# Reading the interface of a two-helix minibinder

The target was an ECF-like RNA polymerase sigma-70 protein from Rhodopirellula baltica, possibly a single domain of it.

Target sequence: MNNVEKAKQPLNDDELNDPQSEVVGLIAKHQSRLRGFLRSLLAGNDDVDDLLQEVNMVLWKKAGDFEIGTDFWAWSSQVARYKVLERMRSYSRDRLVFDESFVLELADAATERSIGFDDERSALRGCLERLPTAQRTLLEMRYTQGMSVVRIADEMSRPAGSIRQTLYRIRGLLLQCIESKMGTQV

Starting binder: MRKLVLLIHDEMLHNRFIRGLSKIAEKIKKSGKLSEKRKAAQLKRIEKMKAFERREHKKRMEAISKM

The site was mostly helical. The first helix of the 67-residue binder ran from the target's Leu128 and Tyr143, past Glu120 and Arg113, to Phe102. The second lay against the target's loops around Val97 and Ala43. Residues numbered above 67 are always the target's, and substitutions are always in the binder.

Every structure here was modeled, and every binding verdict is a prediction rather than a measurement. A script chose the substitutions, applying each round to the best design so far.

## Along both helices

Round 1 combined R16Y and M61Y. The binder's Arg16 had formed a salt bridge with Glu120, while its Met61 only grazed Tyr143. The variant was predicted to lower affinity sharply. Tyr16 just brushed Arg113, and Tyr61 hydrogen-bonded to the Tyr143 backbone. Elsewhere, the binder's Glu11 lost its salt bridge to Arg171 and its Gln42 let go of Val97. These wider losses may have mattered, but neither substitution could be blamed alone.

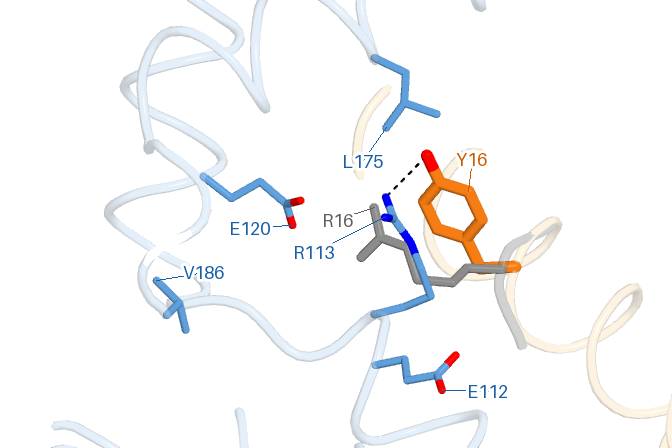
R16Y, with the old side chain in gray, the new one in orange and target residues, including Arg113 and Glu120, in blue. Dashes in these pictures mark polar contacts in a single prediction; the text counts only contacts that most of the models share.

Round 2 paired I28V with R38I. Binder Ile28 had rested against Phe102, and Arg38 had no steady partner. The prediction was that this pair may well bind more tightly than the start, and both substitutions were carried forward. Val28 kept the Phe102 contact, while Ile38 settled against Leu96 and Val97, although binder Met49 lost the target's Ala43. Covering that hydrophobic loop probably helped, but R38I was never tested separately.

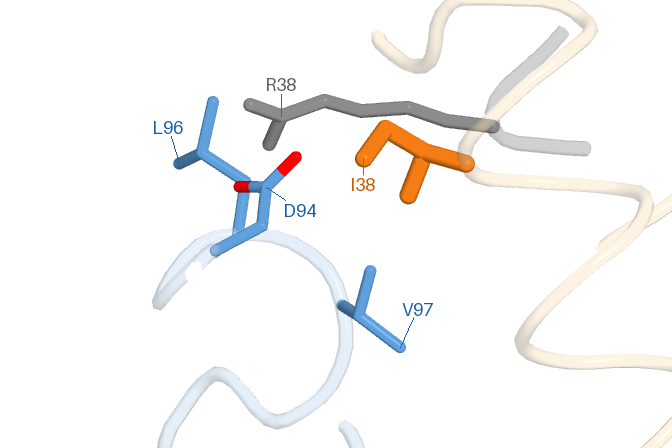
R38I beside the target's Asp94, Leu96 and Val97.

Round 3 tried G20D and F52Y. Binder Gly20 had skimmed Ala109, and Phe52 had lain against the target's Arg39, Ala43 and Gly44. The binder was expected to bind about as tightly, and the pair was not kept. Asp20 made only glancing contact with Ala109 and Glu112. Tyr52 retained the old ring's partners, which may explain the tie, even though binder Glu56 lost its salt bridge to target Arg39.

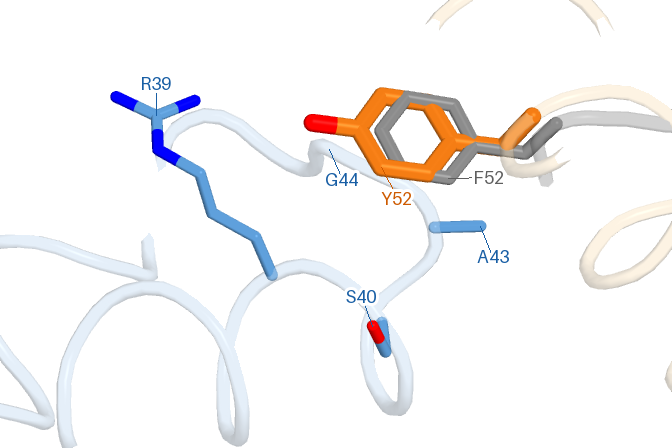
F52Y with the target's Arg39, Ser40, Ala43 and Gly44.

Round 4 made E53Y, replacing a glutamate that had paired with Arg113. In the model, the binder plausibly bound worse. Tyr53 leaned on the target's Ser40, while binder Val28 lost Phe102 and binder Glu56 lost its bridge to target Arg39. A ring against a small serine was apparently a poor exchange for those interactions.

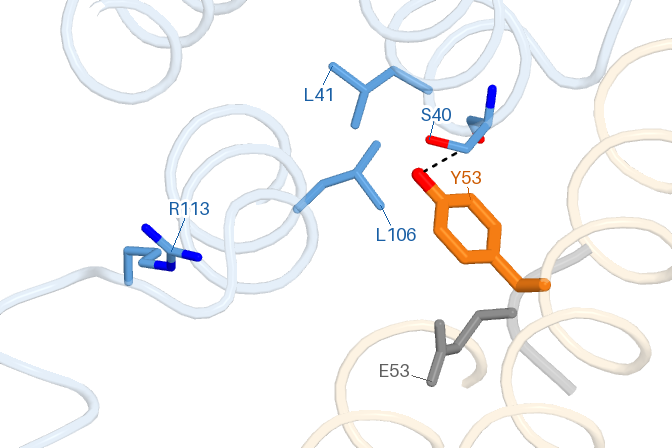
E53Y among the target's Ser40, Leu41, Leu106 and Arg113.

## Around Arg113, Glu120 and Arg121

Round 5 tested R16D. In the best design so far, binder Arg16 touched Glu112 and formed a salt bridge with Glu120. The substitution was predicted to lower affinity. Asp16 paired with Arg113, and the binder shifted: its Leu13 left Arg113, and its Phe17 traded the target's Ser40 and Ala109 for Leu41, Arg81 and Leu85. The new charge pair may have drawn the helix out of a better position.

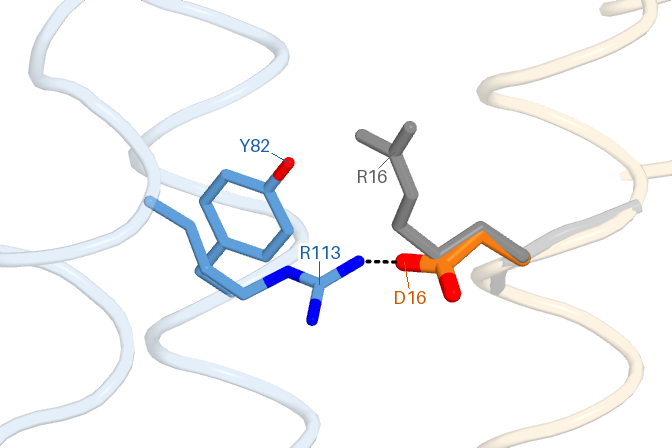
R16D near the target's Tyr82 and Arg113, with the old binder laid onto the new pose.

Round 6 replaced the same arginine, beside Glu112 and Glu120, with a longer acid, R16E. The model suggested that this variant may well bind far less tightly. Glu16 formed a salt bridge with Arg113 and a hydrogen bond with Tyr82. Again the pose moved, and the binder's Leu13 and Phe17 lost the same partners. Repulsion from the target's glutamates and attraction to Arg113 could explain why both acids displaced the binder.

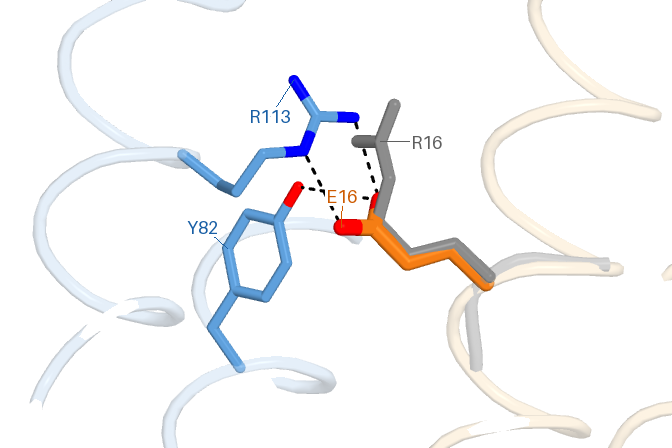
R16E near the target's Tyr82 and Arg113, with the old binder superimposed on the new pose.

Round 7 combined H9Q and L13R. Binder His9 had contacted Phe117, Glu120 and Arg121, hydrogen-bonding to the glutamate, while Leu13 lay against Arg113 and Phe117. Binding was expected to stay about the same, and neither was kept. Gln9 hydrogen-bonded to Glu120, Arg121 and the Phe117 backbone. Arg13 bridged to Glu120 and bonded to the backbone of Arg113, Ile115 and Gly116. Polar groups must shed water to make such bonds, which may have canceled the gain.

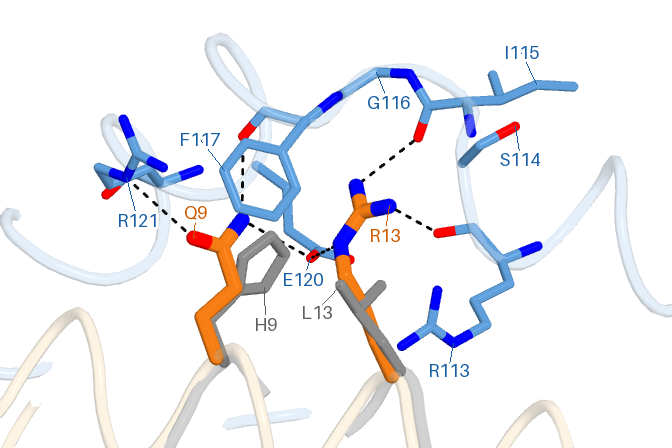
L13R and H9Q along the target's stretch from Arg113 to Arg121.

Round 8 brought H9V and I46S. Binder His9 had its hydrogen bond to Glu120, and Ile46 sat against Phe102. The modeled pair plausibly bound worse. Val9 touched the histidine's neighbors and Leu124 but could not supply that bond, and Ser46 found no lasting partner. Binder Arg45 reached Phe102, while the binder's Glu11 bridge to Arg171 and Ile38 contact with Leu96 disappeared. Either substitution could have been responsible.

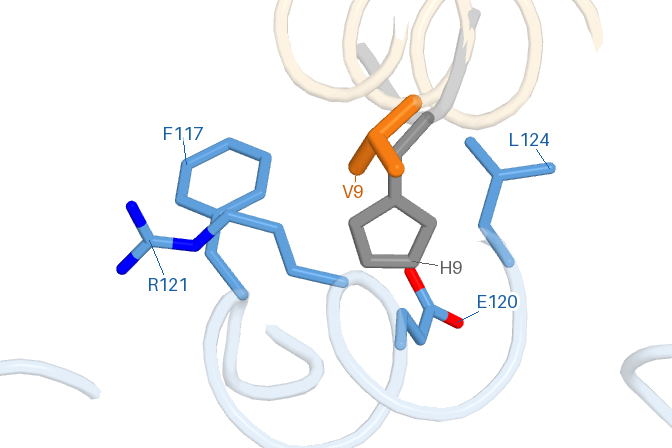
H9V with the target's Phe117, Glu120, Arg121 and Leu124.

Round 9 tried R16S, again removing the arginine that met Glu112 and Glu120. It was predicted to roughly preserve affinity and was not adopted. Ser16 made no consistent target contact. The original salt bridge therefore seemed dispensable, suggesting that the acids had suffered from their negative charge more than from the loss of arginine.

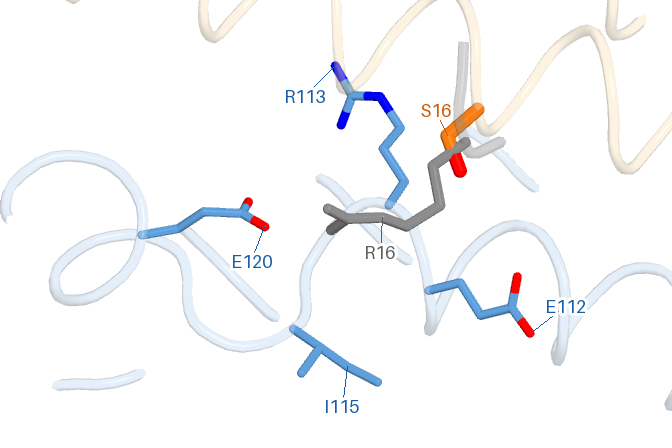
R16S beside the target's Glu112, Arg113, Ile115 and Glu120.

## From Leu128 across to the Val97 loop

Round 10 paired V5E with Q42L. Binder Val5 had nestled among Arg121, Leu124, Arg125 and Leu128. Binder Gln42 had touched Val97 and Phe102 and hydrogen-bonded to the Val97 backbone. By prediction, the variant may well bind less tightly than the best design so far. Glu5 formed salt bridges with both arginines but lost both leucines, and the new Leu42 kept only Phe102. Among other shifts, binder Ile8 lost Leu128. The added charge pairs apparently did not cover the combined losses.

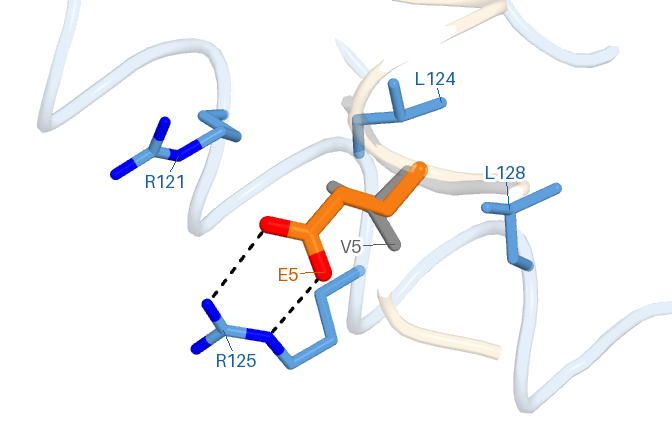
V5E among the target's Arg121, Leu124, Arg125 and Leu128.

Round 11 made R16Q, putting a neutral amide where arginine had reached Glu112 and Glu120. The binder was expected to bind about as tightly, so the arginine stayed. Gln16 merely brushed Glu112. Like serine, it suggested that a neutral polar residue was enough here.

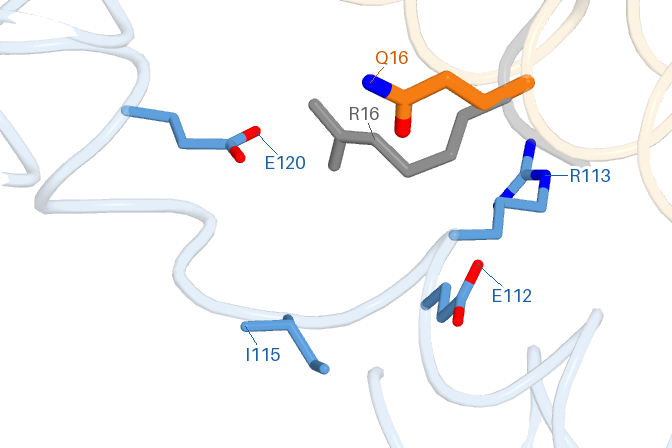
R16Q with the target's Glu112, Arg113, Ile115 and Glu120.

Round 12 tested Q42V alone, changing the glutamine that held Val97 and touched Phe102. With valine in place, the modeled binder plausibly bound worse. Val42 kept Phe102 but lost Val97, including the backbone hydrogen bond. The binder's Val28 also lost Phe102, and its Ile38 lost Leu96. Glutamine probably helped pin this loop where neighboring hydrophobic side chains could reach it.

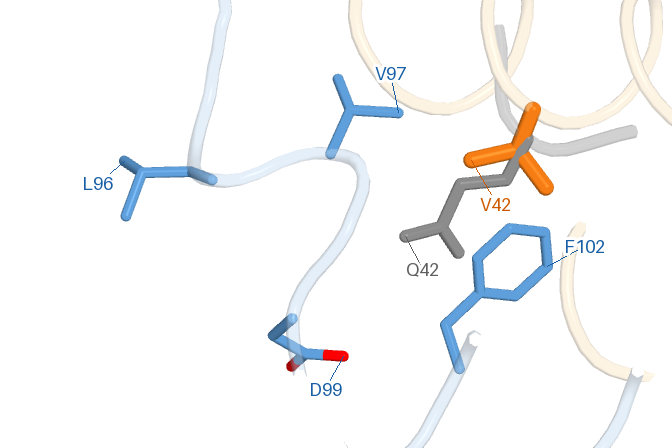
Q42V near the target's Leu96, Val97, Asp99 and Phe102.

Round 13 introduced G20L where glycine had only skimmed Ala109. Predicted affinity was about unchanged, and the substitution was left behind. Leu20 rested against Ala109 and Glu112. Perhaps a small alanine and a charged glutamate offered too little hydrophobic surface to reward it.

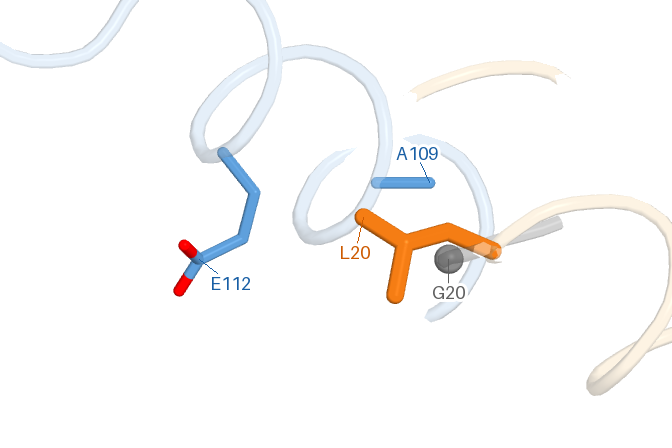
G20L beside the target's Ala109 and Glu112.

## The Phe98 and Phe117 surfaces

Round 14 combined H9Q and R45K. Binder His9 had bonded to Glu120 beside Phe117 and Arg121. Binder Arg45 had touched the target's Leu42 and Phe98 and hydrogen-bonded to its Leu41 backbone. The model indicated that the pair may well bind less tightly. Gln9 engaged only Arg121, while Lys45 kept the backbone bond and contacted Met88 and Phe98. H9Q had been tolerated alongside L13R, but it made fewer contacts here, so the lysine could not be singled out.

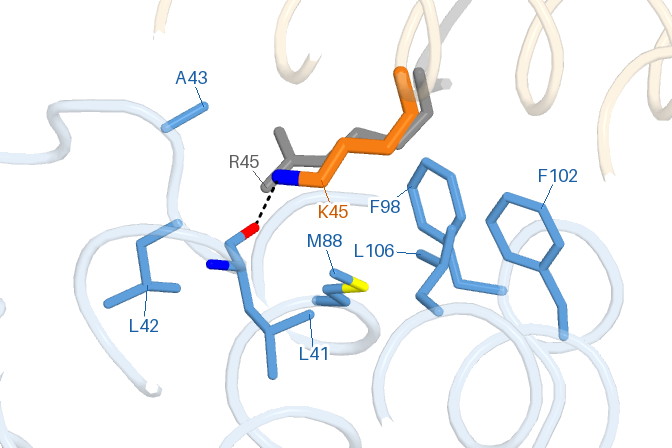
R45K among target residues including Leu41, Leu42, Met88 and Phe98.

Round 15 made R45Y, replacing the same arginine beside the target's Leu41, Leu42 and Phe98. The binder was expected to bind far more tightly, and this became the best design so far. Tyr45 hydrogen-bonded to the backbone of target Leu41 and Leu42 and fitted against Met88, Tyr91, Phe98 and Leu106. Binder Arg16 also gained contact with Arg113. Tyrosine likely suited both features of this pocket, offering a ring to its hydrophobic walls and a hydroxyl to its backbone groups.

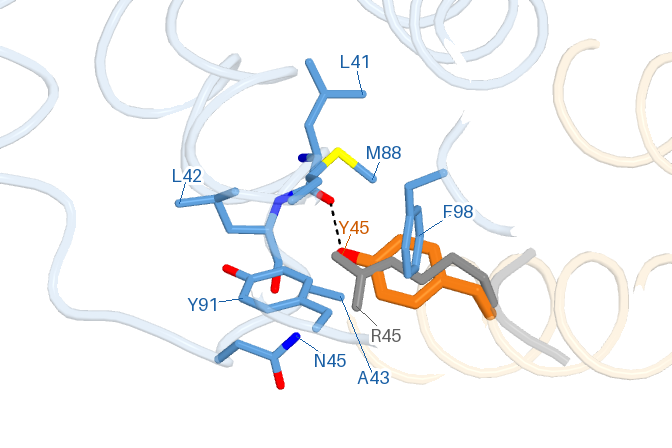
R45Y with target residues including Leu41, Leu42, Met88, Tyr91 and Phe98.

Round 16 paired Q42R with Y45M. Binder Gln42 had held Val97 and Phe102, and Tyr45 had occupied the Phe98 pocket. In the prediction, this variant plausibly bound worse. Arg42 bonded to the Leu96 and Val97 backbone and formed a salt bridge with Asp99, but Met45 touched only Phe98, and binder Lys48 lost target Ala43. Giving up tyrosine's packing and hydrogen bonds seemed the likelier cause, although the two changes were not separated.

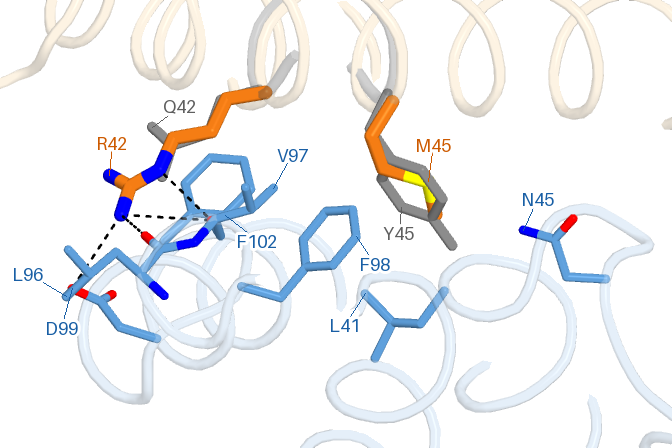
Y45M and Q42R near target residues including Leu41, Val97, Phe98 and Asp99.

Round 17 tested H9E. Binder His9 had lain against Phe117, Glu120, Arg121 and Leu124, with a hydrogen bond to Glu120. The variant was predicted to lower affinity greatly. Glu9 kept Phe117 and formed a salt bridge with Arg121, but lost Glu120 and Leu124. Nearby packing also changed, with binder Leu4 losing Leu128 and Glu140 and binder Val5 losing Arg125. An acid so close to Glu120 may have unsettled this end of the helix.

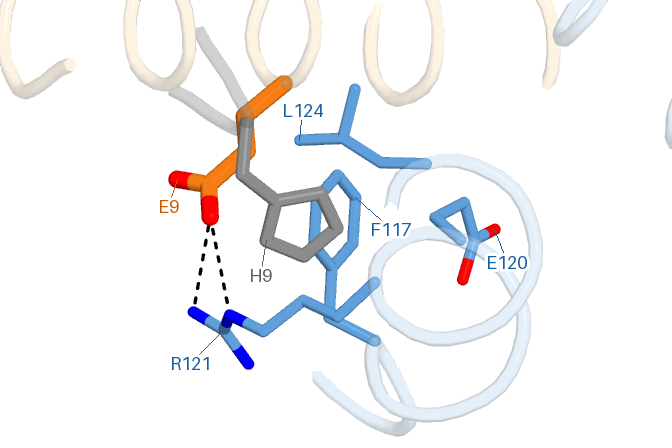
H9E among the target's Phe117, Glu120, Arg121 and Leu124.

## The whole interface

The best design overall carried I28V, R38I and R45Y. It was predicted to bind far better than the start, with a confidently modeled interface.

Final binder: MRKLVLLIHDEMLHNRFIRGLSKIAEKVKKSGKLSEKIKAAQLKYIEKMKAFERREHKKRMEAISKM

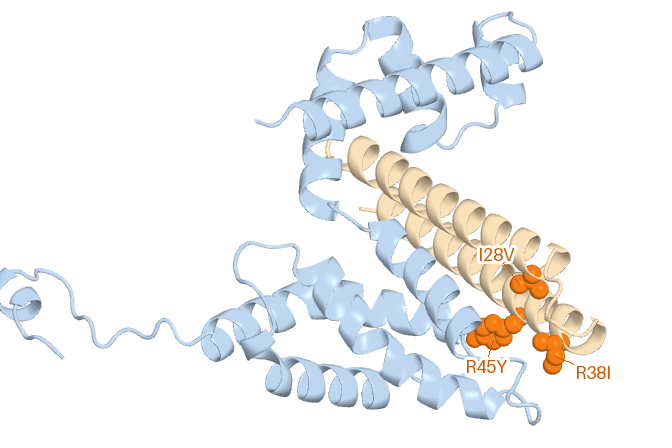
The final complex, with the target in pale blue, the binder in pale orange and the side chains that differ from the start as orange spheres.

The predictions favored hydrophobic packing supported by hydrogen bonds to the target's backbone. The clearest case was tyrosine at binder position 45, which supplied both in the Phe98 pocket. At the Val97 loop, they favored glutamine at position 42, along with isoleucine at 38 paired with valine at 28.

On the binder's first helix, Leu4, Val5 and Ile8 covered the target's leucine-rich patch, and His9 bonded to Glu120. On its second, Ile46 covered Phe102 and Glu53 paired with Arg113. Single substitutions supported keeping His9 and Glu53, while the evidence for the others came from paired changes or contacts alone. Binder position 20 was permissive, and position 16 accepted arginine, serine or glutamine.

The predictions argued against acids at binder positions 9 and 16, a purely hydrophobic side chain at 42, and tyrosine at 53. New salt bridges repeatedly appeared in designs predicted to bind worse, so a charge pair on this target should be weighed against the packing it displaces.